# Tuning a nanobody against TsaB

The target is TsaB, a subunit of a tRNA-modifying complex, from a Terrabacteria group bacterium: MKRLLFDVSTNVMFVGYSKGDILIDFSIRIATRDHAKYLVDRIDQVLRRNKIKIDDIQEIIIGYGPGSYTGLRIAVTVGKMLAYTKQITLRTVSSLYFMTSGYEGKVVALIDARRGHVFSAVYKNGKVILPDGYRRLSDLSELPEYKLARTVFIDDRHFEINPKRIIEHSTIVDNIDDLTPNYLRRTEAETLHDQKSNT

The starting binder is a 120-residue nanobody: DVQLVESGGGLVQPGGSLRLSCAASGDTSSILAMGWYRQAPGKQRELVATILSPTLINYADSVKGRFTISRDNAKNTVYLQMNSLRPEDTAVYYCNAFSMGGDGEEVTYWGQGTLVTVSS

Folding the sequences together gives this model.
């Protein structure tokens, strides 16, 4: 089965092409602007250099959050647009899981959520020990699940991808039109927008 | 803002061909995708085709193999080549553009529409 996998939840944009459980090819971009345009370009490049068409892709798996508000909207929107025909199954997975899926042992996966907070989860060999949550960074050392865990603050130098684990952990999207990002917490942009609308 | 101007509609006999054009102007740098929708009398507007890149193209099942979408980036123009036209293709055809800015804000722009009539 030919799959496209991507995540844009952090400053790292990961785009992968897999056959079965094997990652055949991937592209990585580090940037903070114009992610939508570059995501499309990276998907196109990966497919083209492997001499495959979007019509050959059977499933798309996206890291749908938590993470960057802008990045999550881009990933979900592009995923929905590519899967708009019923021939491509869309799947979602936690971005914390996606970007740390390749680590062995007990791992604390972290994405910066600003203002002393993180999005965090704890995994052991791909299994969930502590589910995704919005947590104060200073409180993490007190969590029993954190003990004896390797800390991975996800960025352009700290991620590992295991396509088999991502596929197995992913969830089918039954109604593509209803899919929204997993924000866990409203972003600063969402909060400011809502405040302006109420005044 | 983005302005979209469709052209190329008209009256054609069954089995005939038409080529629709949609020129985009204005603030086009944030356009992520362009496409064609159609609305027949008494029906909901439906997707015909979308193009994100020359290789990332989606078609409605009803038009696959008969219609071809393409884009000329130098002219900011999208085309719909419609071959083997059928009476059920009769509709107002709308160009759209989906824009996503650097802040993640989504905006959809629509053209005025161009009528395609397939009739004996």
């Amino acid at each position: 089965m030919k799959r496209l996998l991507f995540d844009v939840s952090t400053n790292v944009m990961f785009v992968g092409y897999s056959k079965g459980d094997i990652l055949i090819d991937f592209s990585i971009r580090i940037a903070t602007r114009d992610h939508a345009k570059y995501l499309v370009d990276r998907i196109d490049q990966v497919l083209r250099r492997n001499k495959i068409k979007i019509d050959d892709i059977q499933e798309i798996i996206i890291g749908y959050g938590p993470g960057s508000y802008t990045g999550l909207r881009i990933a979900v929107t592009v995923g929905k647009m590519l899967a708009y025909t019923k021939q491509i199954t869309l799947r979602t997975v936690s971005s914390l899981y996606f970007m740390t899926s390749g680590y062995e042992g007990k791992v604390v996966a972290l994405i910066d959520a600003r203002r002393g907070h993180v999005f965090s989860a704890v995994y052991k060999n791909g299994k969930v020990i502590l589910p995704d949550g919005y947590r104060r960074l200073s409180d993490l050392s007190e969590l029993p699940e954190y003990k004896l865990a390797r800390t991975v603050f996800i960025d352009d130098r700290h991620f590992e991808i295991n396509p088999k684990r991502i596929i197995e952990h992913s969830t089918i999207v039954d109604n593509i039109d209803d899919l929204t990002p997993n924000y866990l917490r409203r972003t600063e942009a969402e909060t400011l927008h809502d405040q302006k609308s109420n005044t | 803002d983005v302005q979209l101007v469709e052209s190329g509609g008209g009256l054609v006999q069954p089995g005939g061909s038409l080529r629709l054009s949609c020129a985009a102007s204005g603030d086009t740098s944030s356009i992520l995708a362009m496409g064609w929708y159609r609305q027949a009398p008494g029906k909901q507007r439906e997707l015909v085709a979308t193009i994100l890149s020359p290789t990332l193209i989606n078609y409605a099942d009803s038009v696959k193999g008969r219609f071809t979408i393409s884009r000329d980036n130098a002219k900011n123009t999208v085309y719909l080549q419609m071959n083997s036209l059928r009476p059920e293709d009769t509709a107002v055809y709308y160009c759209n553009a989906f824009s996503m800015g650097g802040d993640g804000e989504e905006v959809t722009y629509w053209g005025q529409g161009t009528l395609v009539t397939v009739s004996s």

The site is mostly helical. It has a hydrophobic patch around target V40, I43, I74, M81 and L82, along with charged residues such as D44, R48 and R73. The nanobody meets it with all three CDRs and some framework.

Every structure and outcome here is a computer prediction, and none has been measured. Each design is compared with its parent, the best design up to that point. Numbering is sequential along each chain, not an antibody scheme.

## Around target M81 and R73

The first design, L52F in CDR2, makes predicted binding weaker. Leucine rests against target V40 and M81. Phenylalanine keeps both and reaches L82, while binder N58 gains a hydrogen bond to the L82 backbone and binder D61 gains one to Q87. The contacts don't explain the decline, though the rigid ring may fit less comfortably.

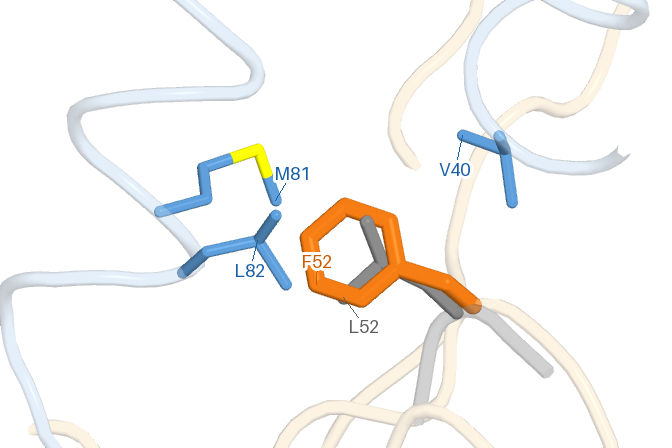
L52F beside target V40, M81 and L82, with the old side chain gray, the new one orange and target residues blue. These views use one predicted model apiece and draw its polar contacts as dashes; only those that persist from model to model count as bonds in the text.

With M100P in CDR3, predicted affinity falls sharply. The flexible methionine lies against target A36, R73, I74 and T77, whereas the variant has no reliable docked position. Proline probably lacks the reach to fill that space, and it may also distort the loop.

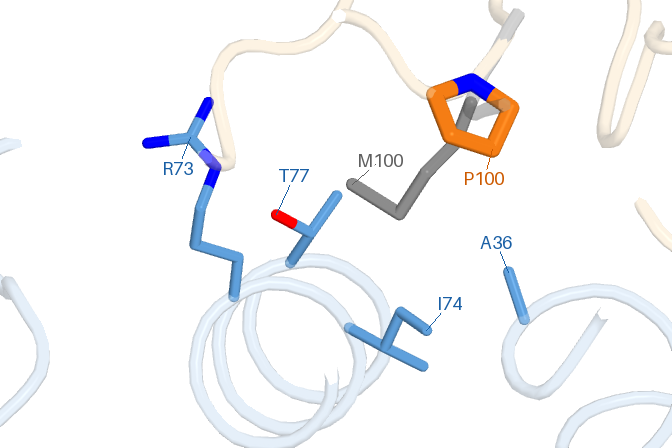
M100P overlaid on the parent's pose, near target A36, R73, I74 and T77.

E106G leaves predicted binding about the same. The glutamate leans on target R73, forms a salt bridge with it and hydrogen-bonds to T77, while glycine only grazes R73. Those polar interactions seem to add little net benefit, perhaps because water competes for them.

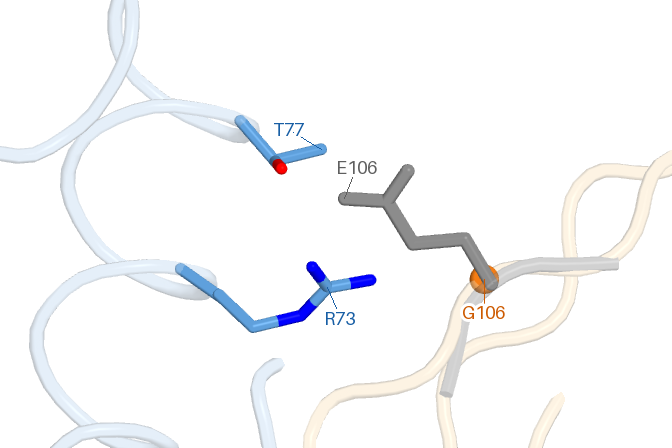
E106G with target R73 and T77.

Combining F98Y, G102S and D103E makes the design less likely to bind, by the model. Tyrosine covers target T77 and M81 as phenylalanine does, and serine, like glycine, just brushes D34 and T70. Position 103 loses its backbone hydrogen bond to T70. That loss, or a new hydroxyl near M81, could be costly, but no single mutation can be blamed.

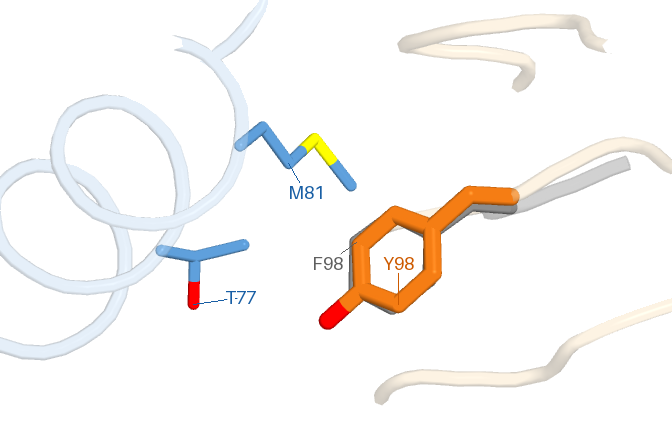
F98Y against target T77 and M81.

I57S, G104N and E106D together have little predicted effect. Position 57 stays marginal near target I54. Asparagine at 104 trades a backbone hydrogen bond to R73 for contact with Y69, and the shorter acid at 106 keeps the R73 salt bridge but loses T77. Nothing has been carried forward, so the starting nanobody is still the parent.

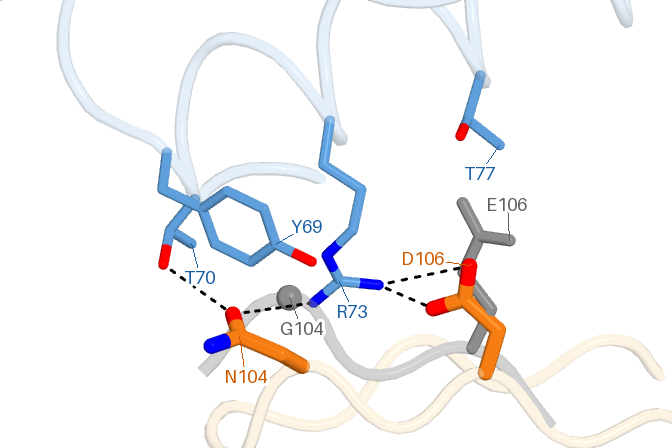
G104N and E106D near target Y69, T70, R73 and T77.

## CDR2 at target L82 and Y84

For N58I, predicted affinity rises. Asparagine hydrogen-bonds to the backbone of target M81 and touches T85. Isoleucine instead settles against L82 and Y84, and binder L32 picks up target K37. A leucine and an aromatic ring offer nonpolar surface, and covering it plausibly outweighs the lost hydrogen bond. This design becomes the parent.

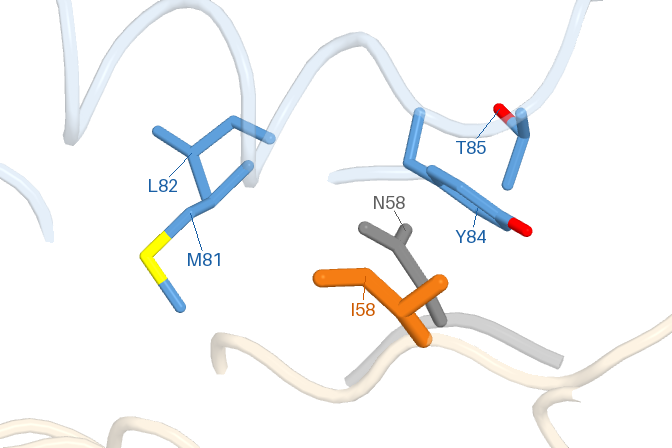
N58I among target M81, L82, Y84 and T85.

## The loops near target H35 and V40

G102P makes no real difference to predicted binding. In this parent, the glycine backbone hydrogen-bonds to target H35. Proline loses that bond and only skims R33, D34, H35 and T70. Binder L56 gains contact with D44, while binder L32 loses K37 and M100 loses R73. The H35 bond appears dispensable, and the parent stays.

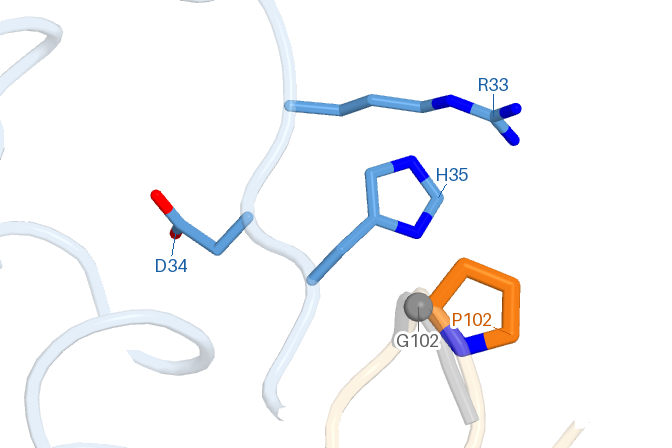
G102P next to target R33, D34 and H35.

The modelled interface deteriorates badly with I31Y, A33Y and G102L, and no trustworthy pose emerges. In the parent, binder I31 and A33 have only slight contact with target K37 and M81, respectively, and G102 bonds to H35. All three replacements are bulkier, so crowding is plausible, but their effects can't be separated. Light contact need not mean spare room.

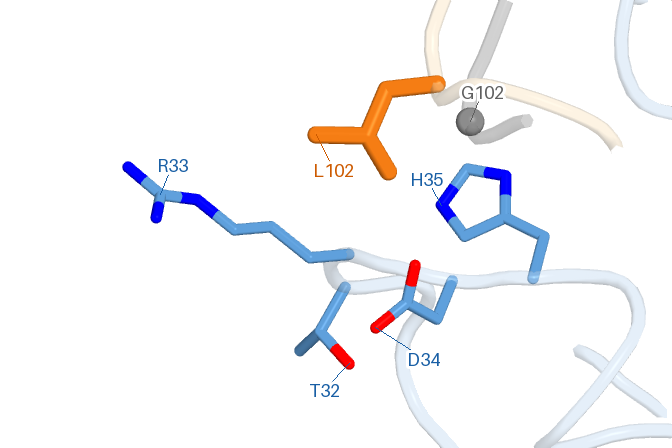
G102L near target T32, R33, D34 and H35.

L32H, L52V and D103Q together have a strongly negative predicted effect, again without a dependable pose. The parent's L32 spans target A36, K37, V40 and M81, its L52 shares V40 and M81, and the backbone of D103 bonds to T70. A polar histidine and a shorter valine may spoil the hydrophobic packing, although the change at 103 could also contribute.

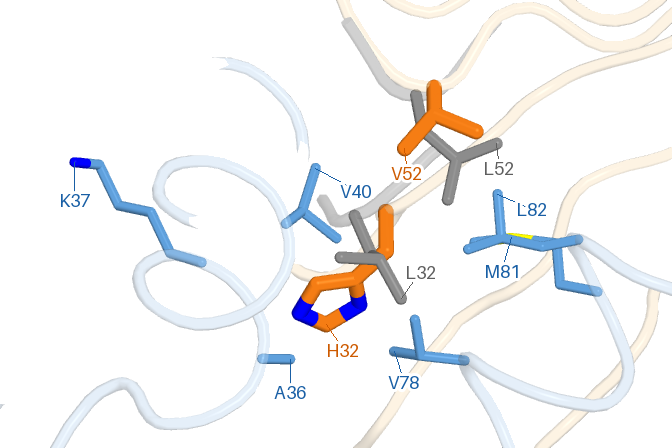
L32H and L52V around target A36, K37, V40, V78, M81 and L82.

## CDR2 between target D44 and M81

With T55F, predicted affinity holds roughly level. Threonine hydrogen-bonds to target D44 and rests on R48. Phenylalanine bonds to D44 through its backbone and lies across D44, L47 and R48, and binder L56 also reaches target L47. The ring is accommodated, but the extra contact brings no clear return.

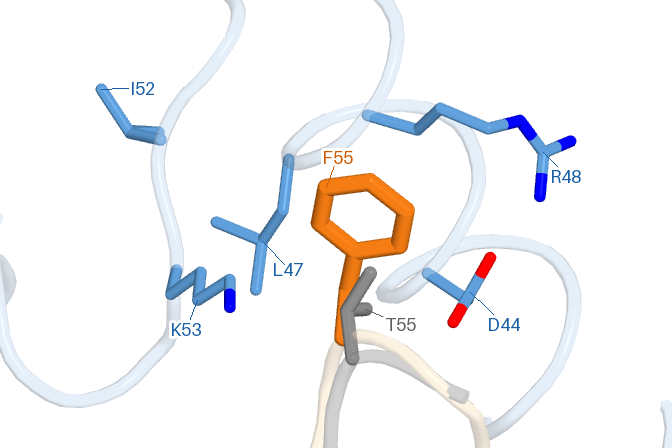
T55F beside target D44, L47, R48, I52 and K53.

P54A is likewise neutral in the model. Neither residue keeps a consistent contact with the target. Binder L56 loses L82 and G102 loses its H35 bond at no evident cost, so the proline doesn't seem essential for shaping CDR2.

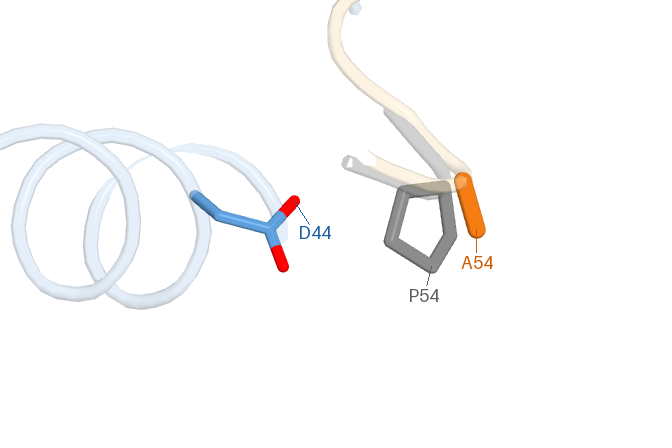
P54A with target D44.

After T50H, predicted binding is essentially unchanged. Threonine only grazes target M81, and histidine finds no lasting partner. Binder A33 moves into contact with M81, and the bond from G102 to H35 again disappears. Position 50 seems to contribute little directly, and the N58I design remains the parent.

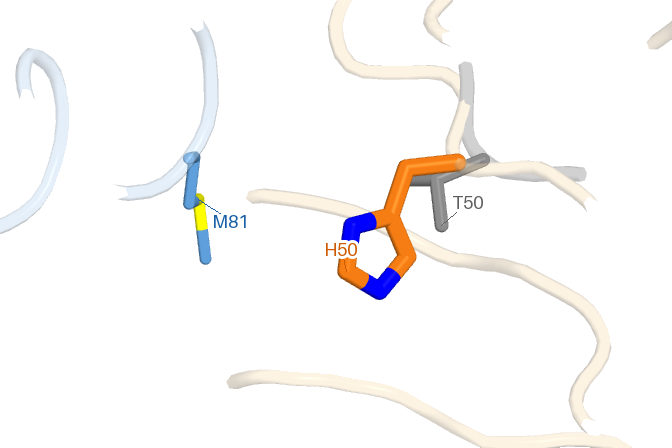
T50H near target M81.

T55A makes predicted binding stronger. Alanine has no hydroxyl, but its backbone hydrogen-bonds to target D44, and it sits against both D44 and R48. It also forms a main-chain hydrogen bond with the backbone of target I54. Phenylalanine has the D44 bond too, but neither the I54 bond nor the gain, which suggests that a small side chain lets the loop tuck closer. T55A is carried forward.

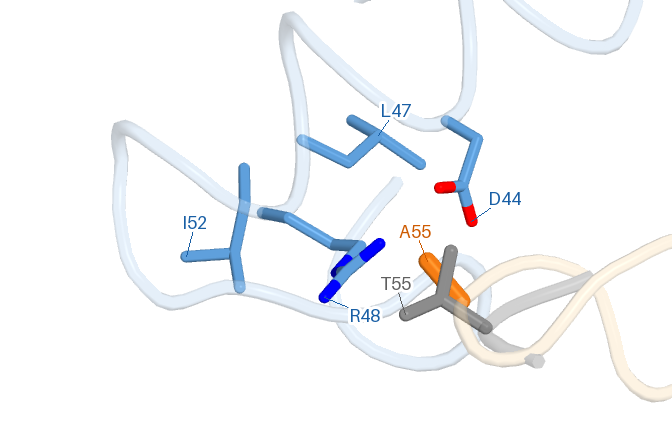
T55A with target D44, L47, R48 and I52.

## Target R73 and the hydrophobic patch

G104N on its own barely shifts predicted affinity. Glycine's backbone hydrogen bond to target R73 gives way to asparagine packing against T70 and R73. This looks like an even exchange, and the parent is retained.

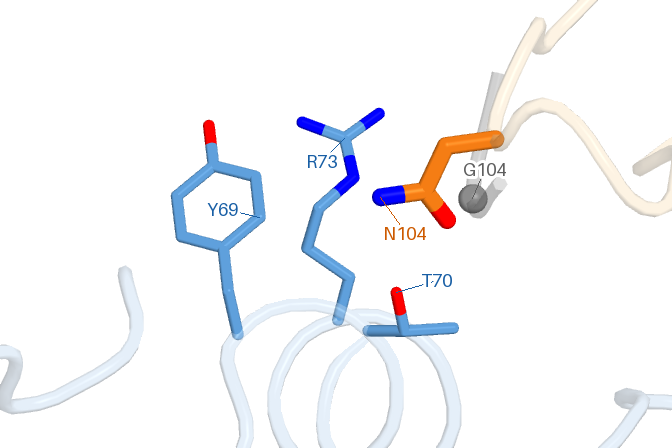
G104N near target Y69, T70 and R73.

With L32I, L56I and G104N together, the modelled interface improves. Position 32 keeps target A36 and K37 but lets go of V40. Position 56 keeps I43 and I54, gives up V40 and L82, and gains D44. N104 now only brushes R73, and binder A55 reaches target L47. Since G104N alone is neutral in the same parent, the isoleucines are the likelier source of the gain, though neither is tested separately. They stay hydrophobic while branching closer to the backbone, which may give a neater fit, but the contacts don't settle it. All three mutations are kept.

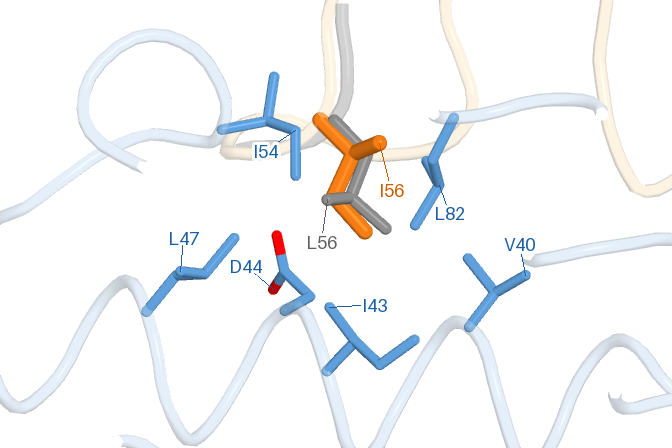
L56I among target V40, I43, D44, L47, I54 and L82.

## The whole interface

That last design is the best overall. It carries L32I, T55A, L56I, N58I and G104N, has a confidently modelled interface, and is predicted to bind far more strongly than the starting nanobody.

Its sequence is: DVQLVESGGGLVQPGGSLRLSCAASGDTSSIIAMGWYRQAPGKQRELVATILSPAIIIYADSVKGRFTISRDNAKNTVYLQMNSLRPEDTAVYYCNAFSMGGDNEEVTYWGQGTLVTVSS

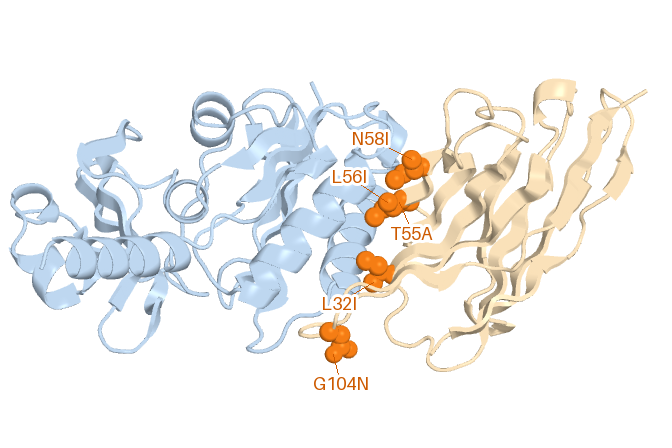
The final complex, with the target pale blue, the binder pale orange and side chains that differ from the start as orange spheres.

## What this target wants

The predictions favor well-fitted nonpolar side chains across the helices. In CDR2, that means leucine at 52 against target V40 and M81, and isoleucine at 58 against L82. Alanine suits 55, where the backbone bonds to target D44 and I54, next to binder S53 with its own bond to D44. Isoleucines at 32 and 56 are favored as part of a combination, facing target A36 and K37, and I43 and I54, respectively.

In CDR3, the model supports keeping the long methionine at 100 against target A36, R73, I74 and T77, with F98 covering T77 and M81. The framework adds binder L47 on target Y84, plus hydrogen bonds from D61 and K64 to Q87. Binder positions 50, 54, 104 and 106 tolerate the replacements tried, even when a salt bridge is lost.

The predictions argue against proline at 100 and phenylalanine at 52. With less certainty, they also discourage adding bulk at 31, 33 and 102 together, or pairing a polar residue at 32 with a shorter one at 52. Fit appears to matter more here than simply adding contacts.